Researcher: The target is an archaeal cupin type-2 domain-containing protein: MDVTNVPSADREESDHPVQVGSPLITDGVENAFDGTTVSAAEVTFRPGERTKFHAHAGVQILYVTGGVGMVGNREEEREVSEGDLVVFEPGEEHWHGTSEDAGSEFSHVYFLAEPDDGELTIQEAP

The starting binder is a nanobody, numbered sequentially along its chain: QVQLVESGGGLVQAGGSLRLSCAASGSIDDFKSMGWYRQAPGKQRELVAAIERGNIKAYADSVKGRFTLSRDNAKNTVYLQMNSLKPEDTAVYYCNVYIKGNYWGQGTQVTVSS

Folding the sequences together gives this model.
């Protein structure tokens, strides 16, 4: 059993290629079960920061912990705020973060359960 | 300190194949990702493919289905098999390891002639 207090966890800028900008990410939780990896951490997007469109091989759930942000797939975009739960299905191309003209930061925890040998597809800008 | 040794670039005709190798030396036990980026003249460096801890493989959608990333854990080496090459794949390909920061190789030129 592992316990992490998210509000007090250390944060680092993320250089992950999925990111636009360098959002802050906590030390998180990652546990491998035979055939599945489960991970969770909090991400904080400052104004102008977001993910690119991407697709995981497993389910991803966001829980909004602070501010107002945007989530989207290829069909729609939605504003989300503290207390909202968001579910992205396996293979769903999606993005999340601040809106283009945001004035404040947006934070959420992600929970991701994916096959160990799963693929992540990231839409690179042309 | 991490050192990256790249090999396998070159000139190839469209439709052809190349295999890139990158061997890491030094301590990479805590790496977050290892893989390949590319940069064409006048463009920004972009992800091609990377292995995250475990076996999760990230691909740019422009190369998915044509390029295959693999890793030899015992050798700390990643390979990029590049099939069905197109002229737009012409770029310098850089090996990358991310730990608490980025480590880059010197780059290897891949040129795909039409």
């Amino acid at each position: 059993m592992d316990v992490t207090n998210v509000p007090s966890a250390d944060r680092e800028e993320s250089d992950h290629p999925v990111q636009v900008g360098s959002p802050l990410i906590t030390d998180g939780v990652e546990n491998a079960f035979d055939g599945t990896t489960v991970s969770a951490a909090e991400v904080t997007f400052r104004p102008g920061e977001r993910t690119k469109f991407h697709a995981h091989a497993g389910v991803q759930i966001l829980y909004v912990t602070g501010g107002v942000g945007m989530v989207g797939n290829r069909e729609e975009e939605r504003e989300v705020s503290e207390g909202d739960l968001v579910v992205f299905e396996p293979g769903e191309e999606h993005w999340h973060g601040t809106s283009e003209d945001a004035g404040s930061e947006f934070s959420h925890v992600y929970f991701l359960a994916e096959p160990d040998d799963g693929e992540l597809t990231i839409q690179e800008a042309p | 300190q991490v050192q990256l040794v790249e090999s396998g670039g070159g000139l190839v005709q469209a439709g052809g194949s190349l295999r890139l190798s990158c061997a890491a030396s030094g301590s990479i036990d805590d790496f977050k990702s290892m893989g390949w980026y590319r940069q064409a003249p006048g463009k920004q460096r972009e992800l091609v493919a990377a292995i995250e801890r475990g076996n999760i493989k990230a691909y740019a959608d422009s190369v998915k289905g044509r390029f295959t990333l693999s890793r030899d854990n015992a050798k700390n080496t990643v390979y990029l098999q590049m099939n069905s090459l197109k002229p737009e794949d012409t770029a310098v390909y850089y090996c990358n390891v991310y730990i608490k920061g980025n480590y880059w190789g010197q780059g290897t030129q891949v040129t795909v002639s039409s």

All structures and binding outcomes here are predictions, not measurements.

The first variant has tyrosine in place of Asn55, asparagine in place of Ile56, and lysine in place of both Tyr98 and Asn102. On the target, Ile56 rests against Glu114, Asp116 and Gly118, and Tyr98 against Asp15; the asparagines make only glancing contact. What happens?

Modeller: Predicted binding is far weaker, with no reliable pose to show which mutation is responsible. The starting design remains the current lead.

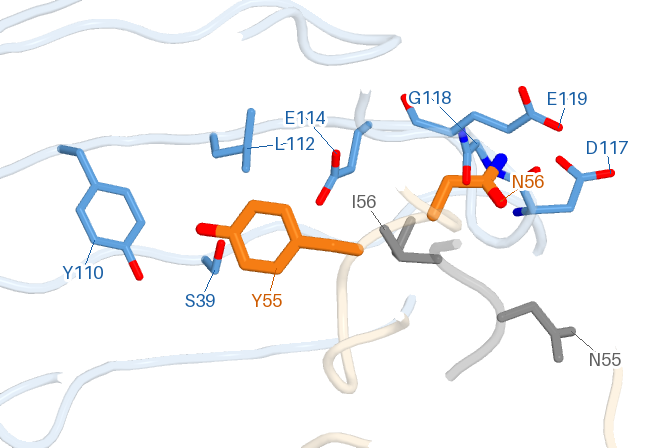
Asparagine in place of Ile56 and tyrosine in place of Asn55, overlaid on the earlier pose near target Glu114, Asp117 and Gly118, with old side chains gray, new ones orange and target residues blue. The close-ups each come from a single predicted structure, whose polar contacts are dashed; the text goes by what most predictions agree on, which may be fewer bonds.

Researcher: What about leucine in place of Glu52, tyrosine in place of Ala58, methionine in place of Tyr59 and lysine in place of Asn102? Glu52 hydrogen-bonds to target His16, while Ala58 and Tyr59 lie along target residues Glu119 to Ile122.

Modeller: The modelled interface deteriorates sharply, leaving no dependable pose. Tyrosine may crowd position 58, but its effect cannot be separated from the others.

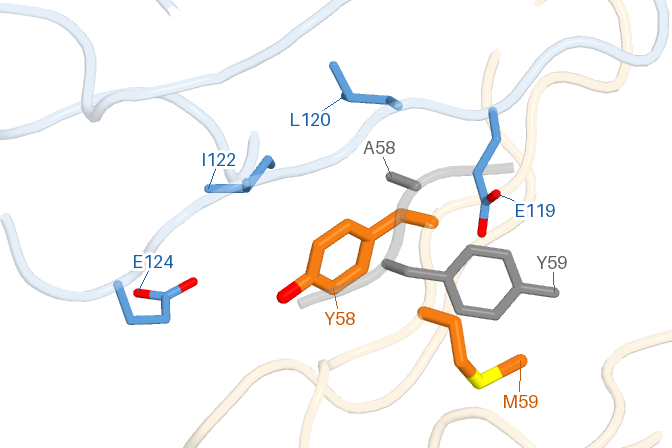
Tyrosine in place of Ala58 and methionine in place of Tyr59, near target Glu119, Leu120 and Ile122.

Researcher: Ser33, in CDR1, has no stable contact with the target. How does tryptophan in place of Ser33 fare?

Modeller: Predicted binding is improved, making this the current lead. The indole covers target Asp15, His16 and Pro17, probably burying loop surface that serine cannot reach. Binder Lys32 also gains a salt bridge to target Glu12, and framework Leu47 engages target Ile122 and Glu124.

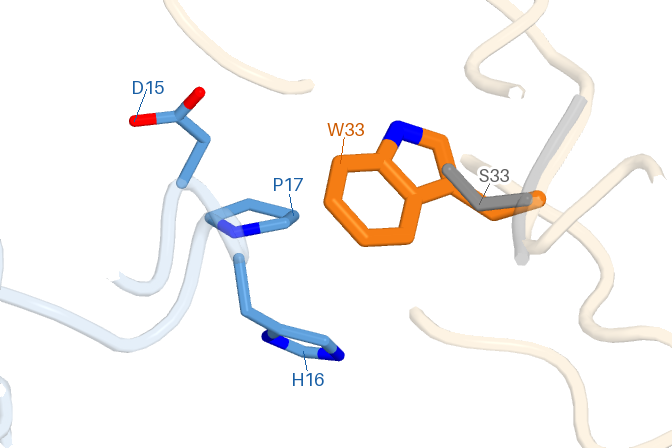
Tryptophan in place of Ser33, beside target Asp15, His16 and Pro17.

Researcher: And phenylalanine in place of Glu52, the CDR2 residue hydrogen-bonded to target His16?

Modeller: It is predicted to bind worse. The ring meets target His16, Pro17 and Leu120, and new bonds form to target Asp117 and Glu119, but binder Leu47 and Tyr59 lose backbone hydrogen bonds to target Glu124 and Ile122. In this setting, the ring may shift CDR2 unfavorably.

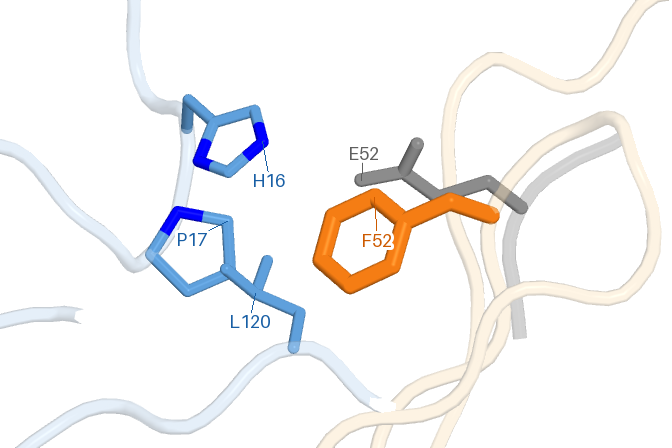
Phenylalanine in place of Glu52, beside target His16, Pro17 and Leu120.

Researcher: Next come tyrosine in place of Trp33, phenylalanine in place of Gly54, valine in place of Ile56 and arginine in place of Ala58. The originals touch, respectively, the target's His16 loop, Asp116 (faintly), the Glu114 region and Leu120.

Modeller: Predicted binding is greatly reduced, and the binder finds no convincing placement. Bulk at 54 or 58 might interfere, though nothing isolates either.

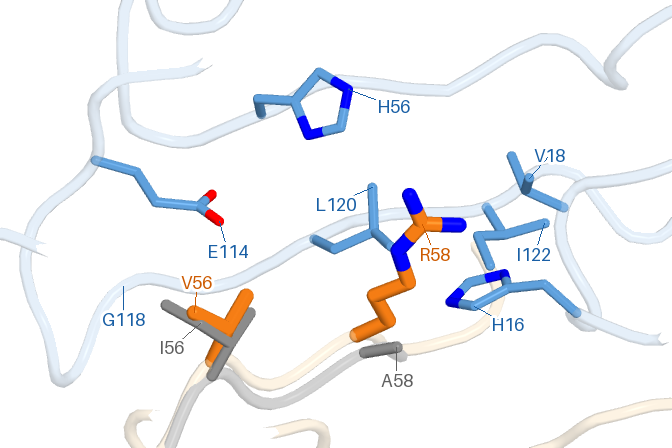
Valine in place of Ile56 and arginine in place of Ala58, overlaid on the earlier pose near target Glu114, Leu120 and Ile122.

Researcher: In the current lead, Tyr98 of CDR3 both leans on and hydrogen-bonds to target Asp15. What does isoleucine in place of Tyr98 do?

Modeller: It is predicted to impair binding. Isoleucine still touches Asp15, but without the hydrogen bond, and binder Trp33 loses its own contact there. A pure hydrocarbon is probably a poor neighbor for this carboxylate.

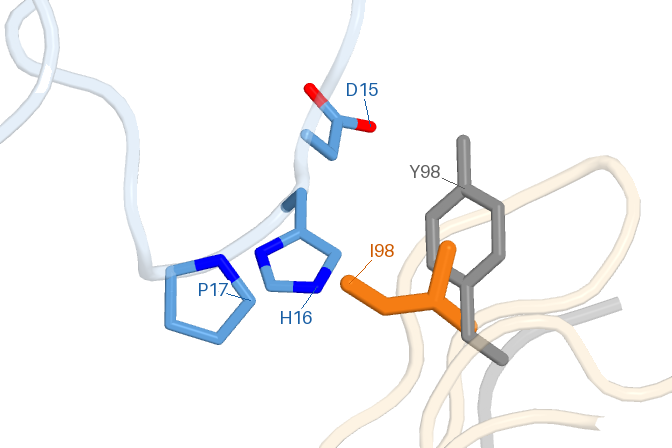
Isoleucine in place of Tyr98, beside target Asp15, His16 and Pro17.

Researcher: Take tyrosine in place of Trp33, threonine in place of Glu52, valine in place of Gly54 and lysine in place of Gly101. Trp33 and Glu52 contact target His16, Gly54 grazes target Asp116, and Gly101 has no lasting partner.

Modeller: This variant is predicted to bind much worse, with no trustworthy pose. Altering two partners of His16 together may be costly, but the cause is unresolved.

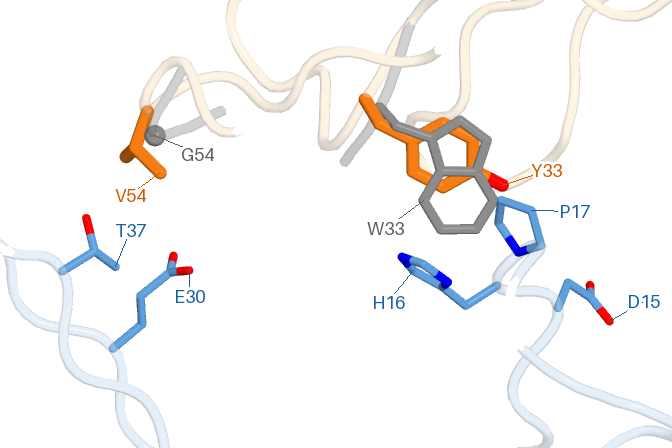
Tyrosine in place of Trp33 and valine in place of Gly54, overlaid on the earlier pose near target Asp15, His16 and Pro17.

Researcher: What about histidine in place of Tyr98, the hydrogen-bond partner of target Asp15?

Modeller: Predicted binding is essentially unchanged, so the current lead stays. Histidine sits against Asp15 without that hydrogen bond, suggesting the bond is dispensable if the side chain is a polar ring.

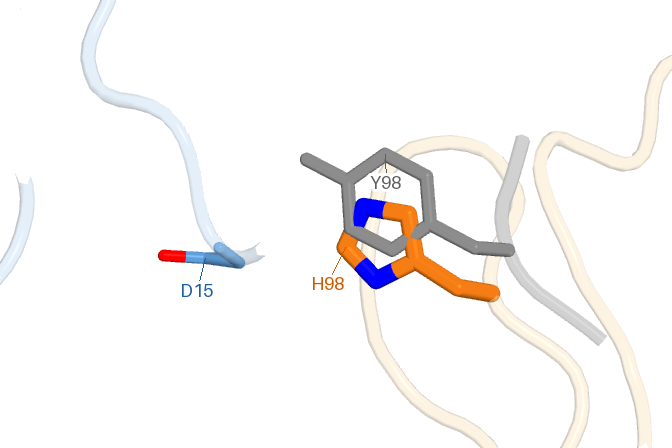
Histidine in place of Tyr98, beside target Asp15.

Researcher: Tyr59 lies against target Glu119, and its backbone pairs with target Leu120 and Ile122. How does histidine in place of Tyr59 compare?

Modeller: Predicted binding is weaker. The backbone pairing survives, but the Glu119 contact goes, as does binder Ile56's contact with target Gly118. The smaller ring probably covers this stretch less well.

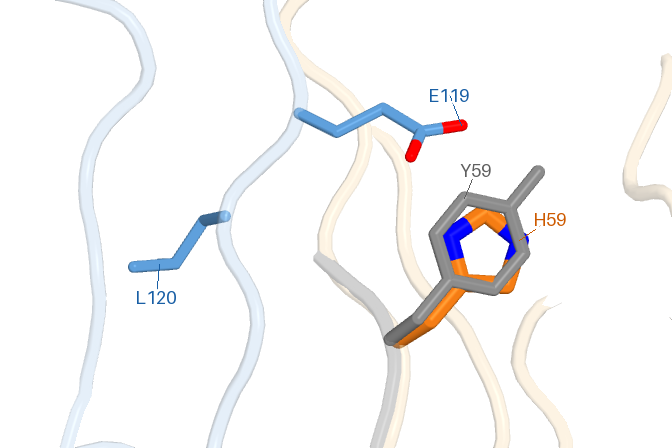
Histidine in place of Tyr59, beside target Glu119 and Leu120.

Researcher: And arginine in place of Tyr98, again facing target Asp15?

Modeller: The modelled interface improves, and this becomes the current lead. Arginine keeps the packing and adds a salt bridge to Asp15, while binder Arg53 gains one to target Glu30. Complementing the aspartate's charge likely explains why arginine outdoes tyrosine, histidine and isoleucine.

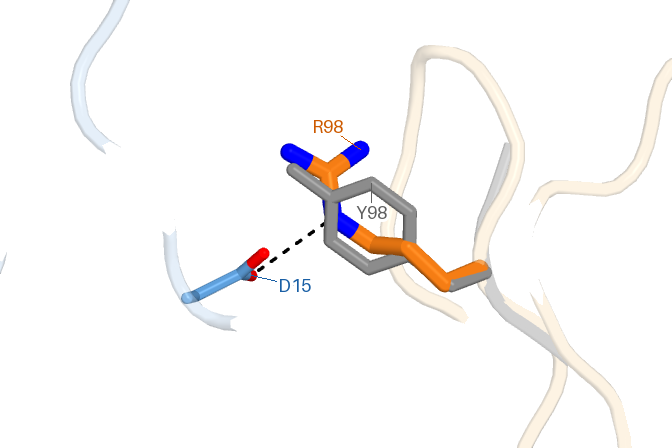
Arginine in place of Tyr98, beside target Asp15.

Researcher: Ile56 touches target Glu114, Asp116 and Gly118, with a backbone hydrogen bond to Asp116. What follows from phenylalanine in place of Ile56?

Modeller: Predicted binding is reduced. The ring contacts target Glu114 and Gly118 through Leu120 but leaves Asp116, and binder Lys57 loses its backbone bond to Gly118. Extra hydrophobic bulk seems ill suited to this acidic patch.

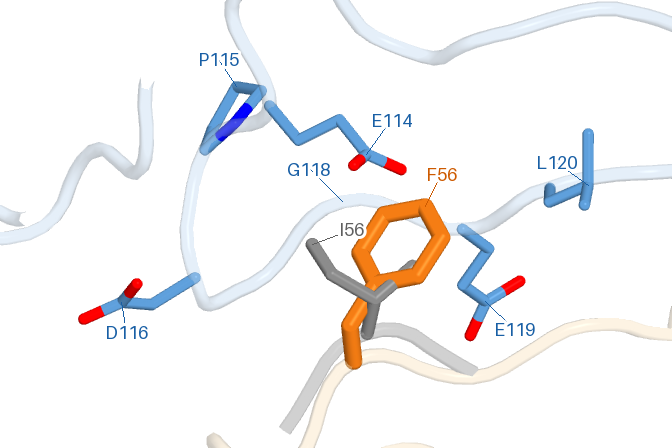
Phenylalanine in place of Ile56, among target Glu114, Asp116, Gly118 and Leu120.

Researcher: Now consider phenylalanine in place of Glu52, serine in place of Arg53, and arginine in place of both Ile56 and Gly101. On the target, Glu52 bonds to His16, Arg53 pairs with Glu30, and Ile56 lies by Glu114 and Asp116; Gly101 has no steady contact.

Modeller: Predicted binding is stronger, and all four carry forward in the current lead. Arg56 forms salt bridges to target Glu114 and Asp116 and a hydrogen bond to the backbone of target Pro115. Phe52 rests on target His16 and Pro17, while Ser53 and Arg101 have no stable partners. Charge pairing at 56 plausibly outweighs the lost Glu30 bridge and Lys57's lost bond to target Gly118. Still, no single mutation can be credited, and Phe52 alone was unfavorable in an earlier lead.

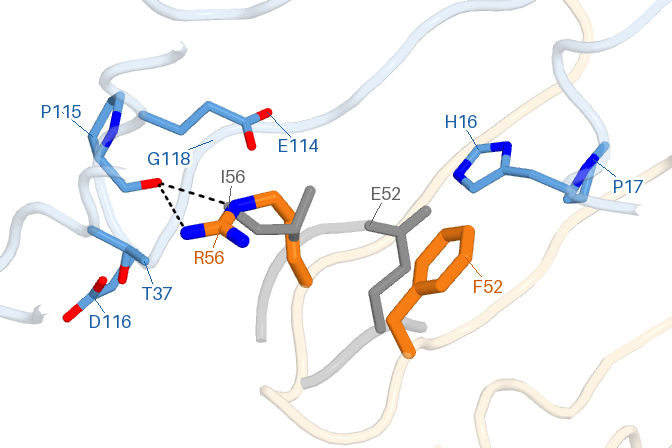
Arginine in place of Ile56 and phenylalanine in place of Glu52, near target His16, Pro17, Glu114 and Asp116.

Researcher: Ala58 nestles against target Leu120. What is the effect of valine in place of Ala58?

Modeller: The variant is predicted to bind worse. Valine reaches target Ile122 as well, but binder Leu47 loses that contact, and Arg56 trades its Asp116 salt bridge for a backbone contact at target Gly118. Even modest branching may displace neighbors here.

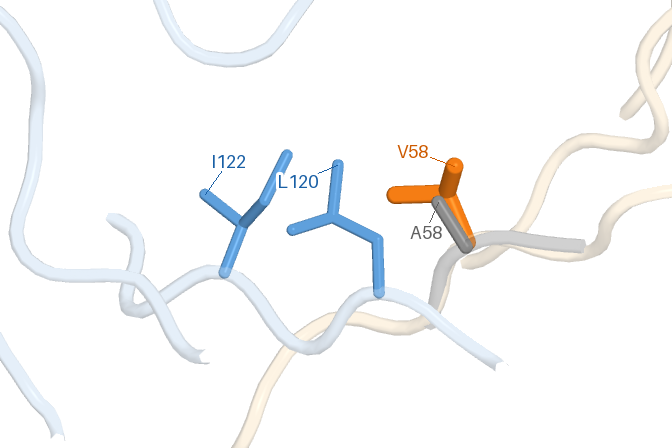
Valine in place of Ala58, beside target Leu120 and Ile122.

Researcher: How about serine in place of Trp33, isoleucine in place of Arg56, arginine in place of Lys57 and tyrosine in place of Arg98? Trp33 covers the target's His16 loop, the arginines bridge to target Glu114, Asp116 and Asp15, and Lys57's backbone pairs with target Leu120.

Modeller: Predicted binding is much weaker, with no credible pose. Three mutations restore residues that the starting design tolerated, so their effect may depend on the surrounding changes, including Arg57.

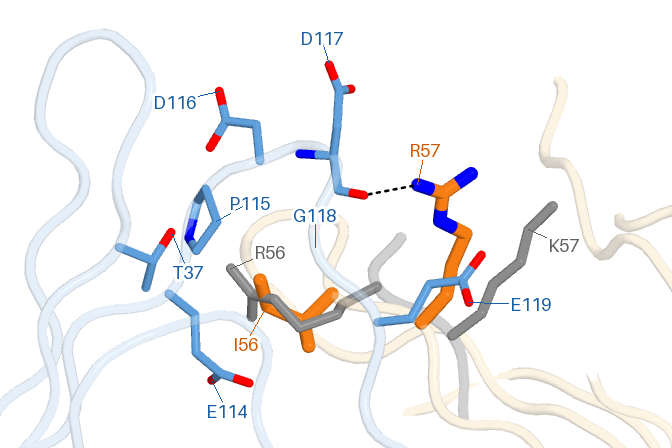
Isoleucine in place of Arg56 and arginine in place of Lys57, near target Glu114, Asp116 and Gly118.

Researcher: At those same positions, with the same contacts, what about threonine in place of Trp33, glycine in place of Arg56, arginine in place of Lys57 and leucine in place of Arg98?

Modeller: The modelled interface deteriorates severely, and the placement is uncertain. Removing the indole and both bridging arginines is a plausible cause, though their shares are unknown.

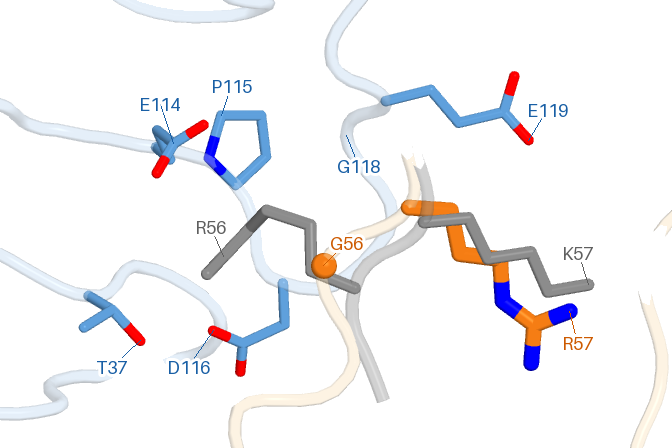
Glycine in place of Arg56 and arginine in place of Lys57, overlaid on the earlier pose near target Glu114, Asp116 and Gly118.

Researcher: Tyr59 still lies against target Glu119. How does histidine in place of Tyr59 fare in the current lead?

Modeller: It is again predicted to impair binding. Histidine keeps the backbone pairing and this time hydrogen-bonds to Glu119, which binder Lys57 also touches. That apparently does not replace tyrosine's broader packing.

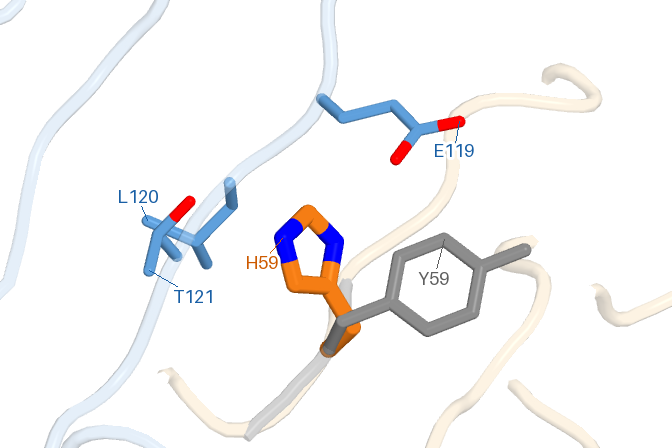
Histidine in place of Tyr59, beside target Glu119, Leu120 and Thr121.

Researcher: Then there is leucine in place of Phe52, glycine in place of Arg56, threonine in place of Tyr59 and glutamate in place of Arg98. The originals contact target His16 and Pro17, Glu114 and Asp116, Glu119, and Asp15, respectively.

Modeller: Predicted binding is far weaker, and no clear pose emerges. Glutamate could repel Asp15, but the other mutations may matter as much.

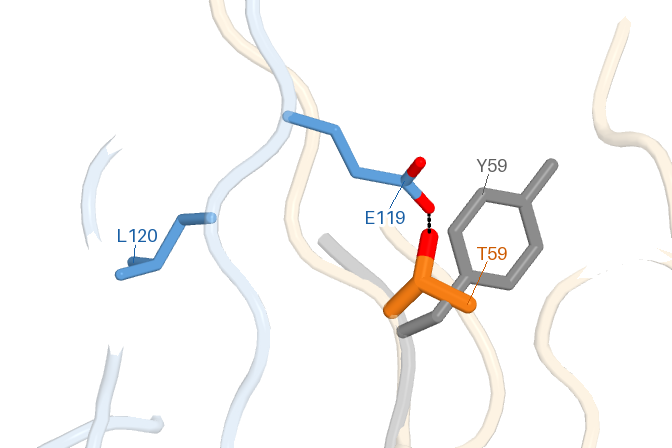
Threonine in place of Tyr59, beside target Glu119 and Leu120.

Researcher: Which design is best overall?

Modeller: The one carrying Trp33, Phe52, Ser53, Arg56, Arg98 and Arg101. It has a confidently modelled interface and is predicted to bind far better than the start: QVQLVESGGGLVQAGGSLRLSCAASGSIDDFKWMGWYRQAPGKQRELVAAIFSGNRKAYADSVKGRFTLSRDNAKNTVYLQMNSLKPEDTAVYYCNVRIKRNYWGQGTQVTVSS

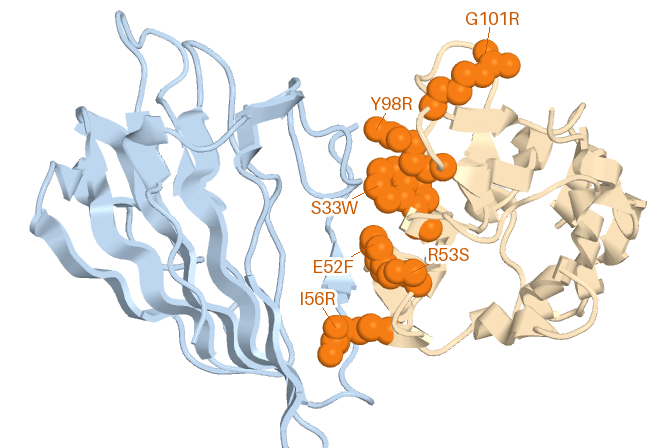
The final complex, with the target pale blue, the binder pale orange and side chains that differ from the start as orange spheres.

Researcher: What does this target want from a binder?

Modeller: The predictions favor aromatic cover over its His16 loop and positive charge opposite its acidic residues. Tryptophan at 33 and arginine at 98, facing target Asp15, each help as single mutations. Arginine at 56, bridging target Glu114 and Asp116, and phenylalanine at 52 are supported only within a combination.

They also favor preserving the backbone pairing of binder Lys57, Tyr59 and Asp61 with target Leu120 and Ile122, with a small alanine at 58 and tyrosine at 59. Framework Leu47 and Lys64 support that stretch, and Lys32 pairs with target Glu12.

They disfavor isoleucine at 98, phenylalanine at 56, valine at 58, histidine at 59, and stripping away the indole and bridging arginines together.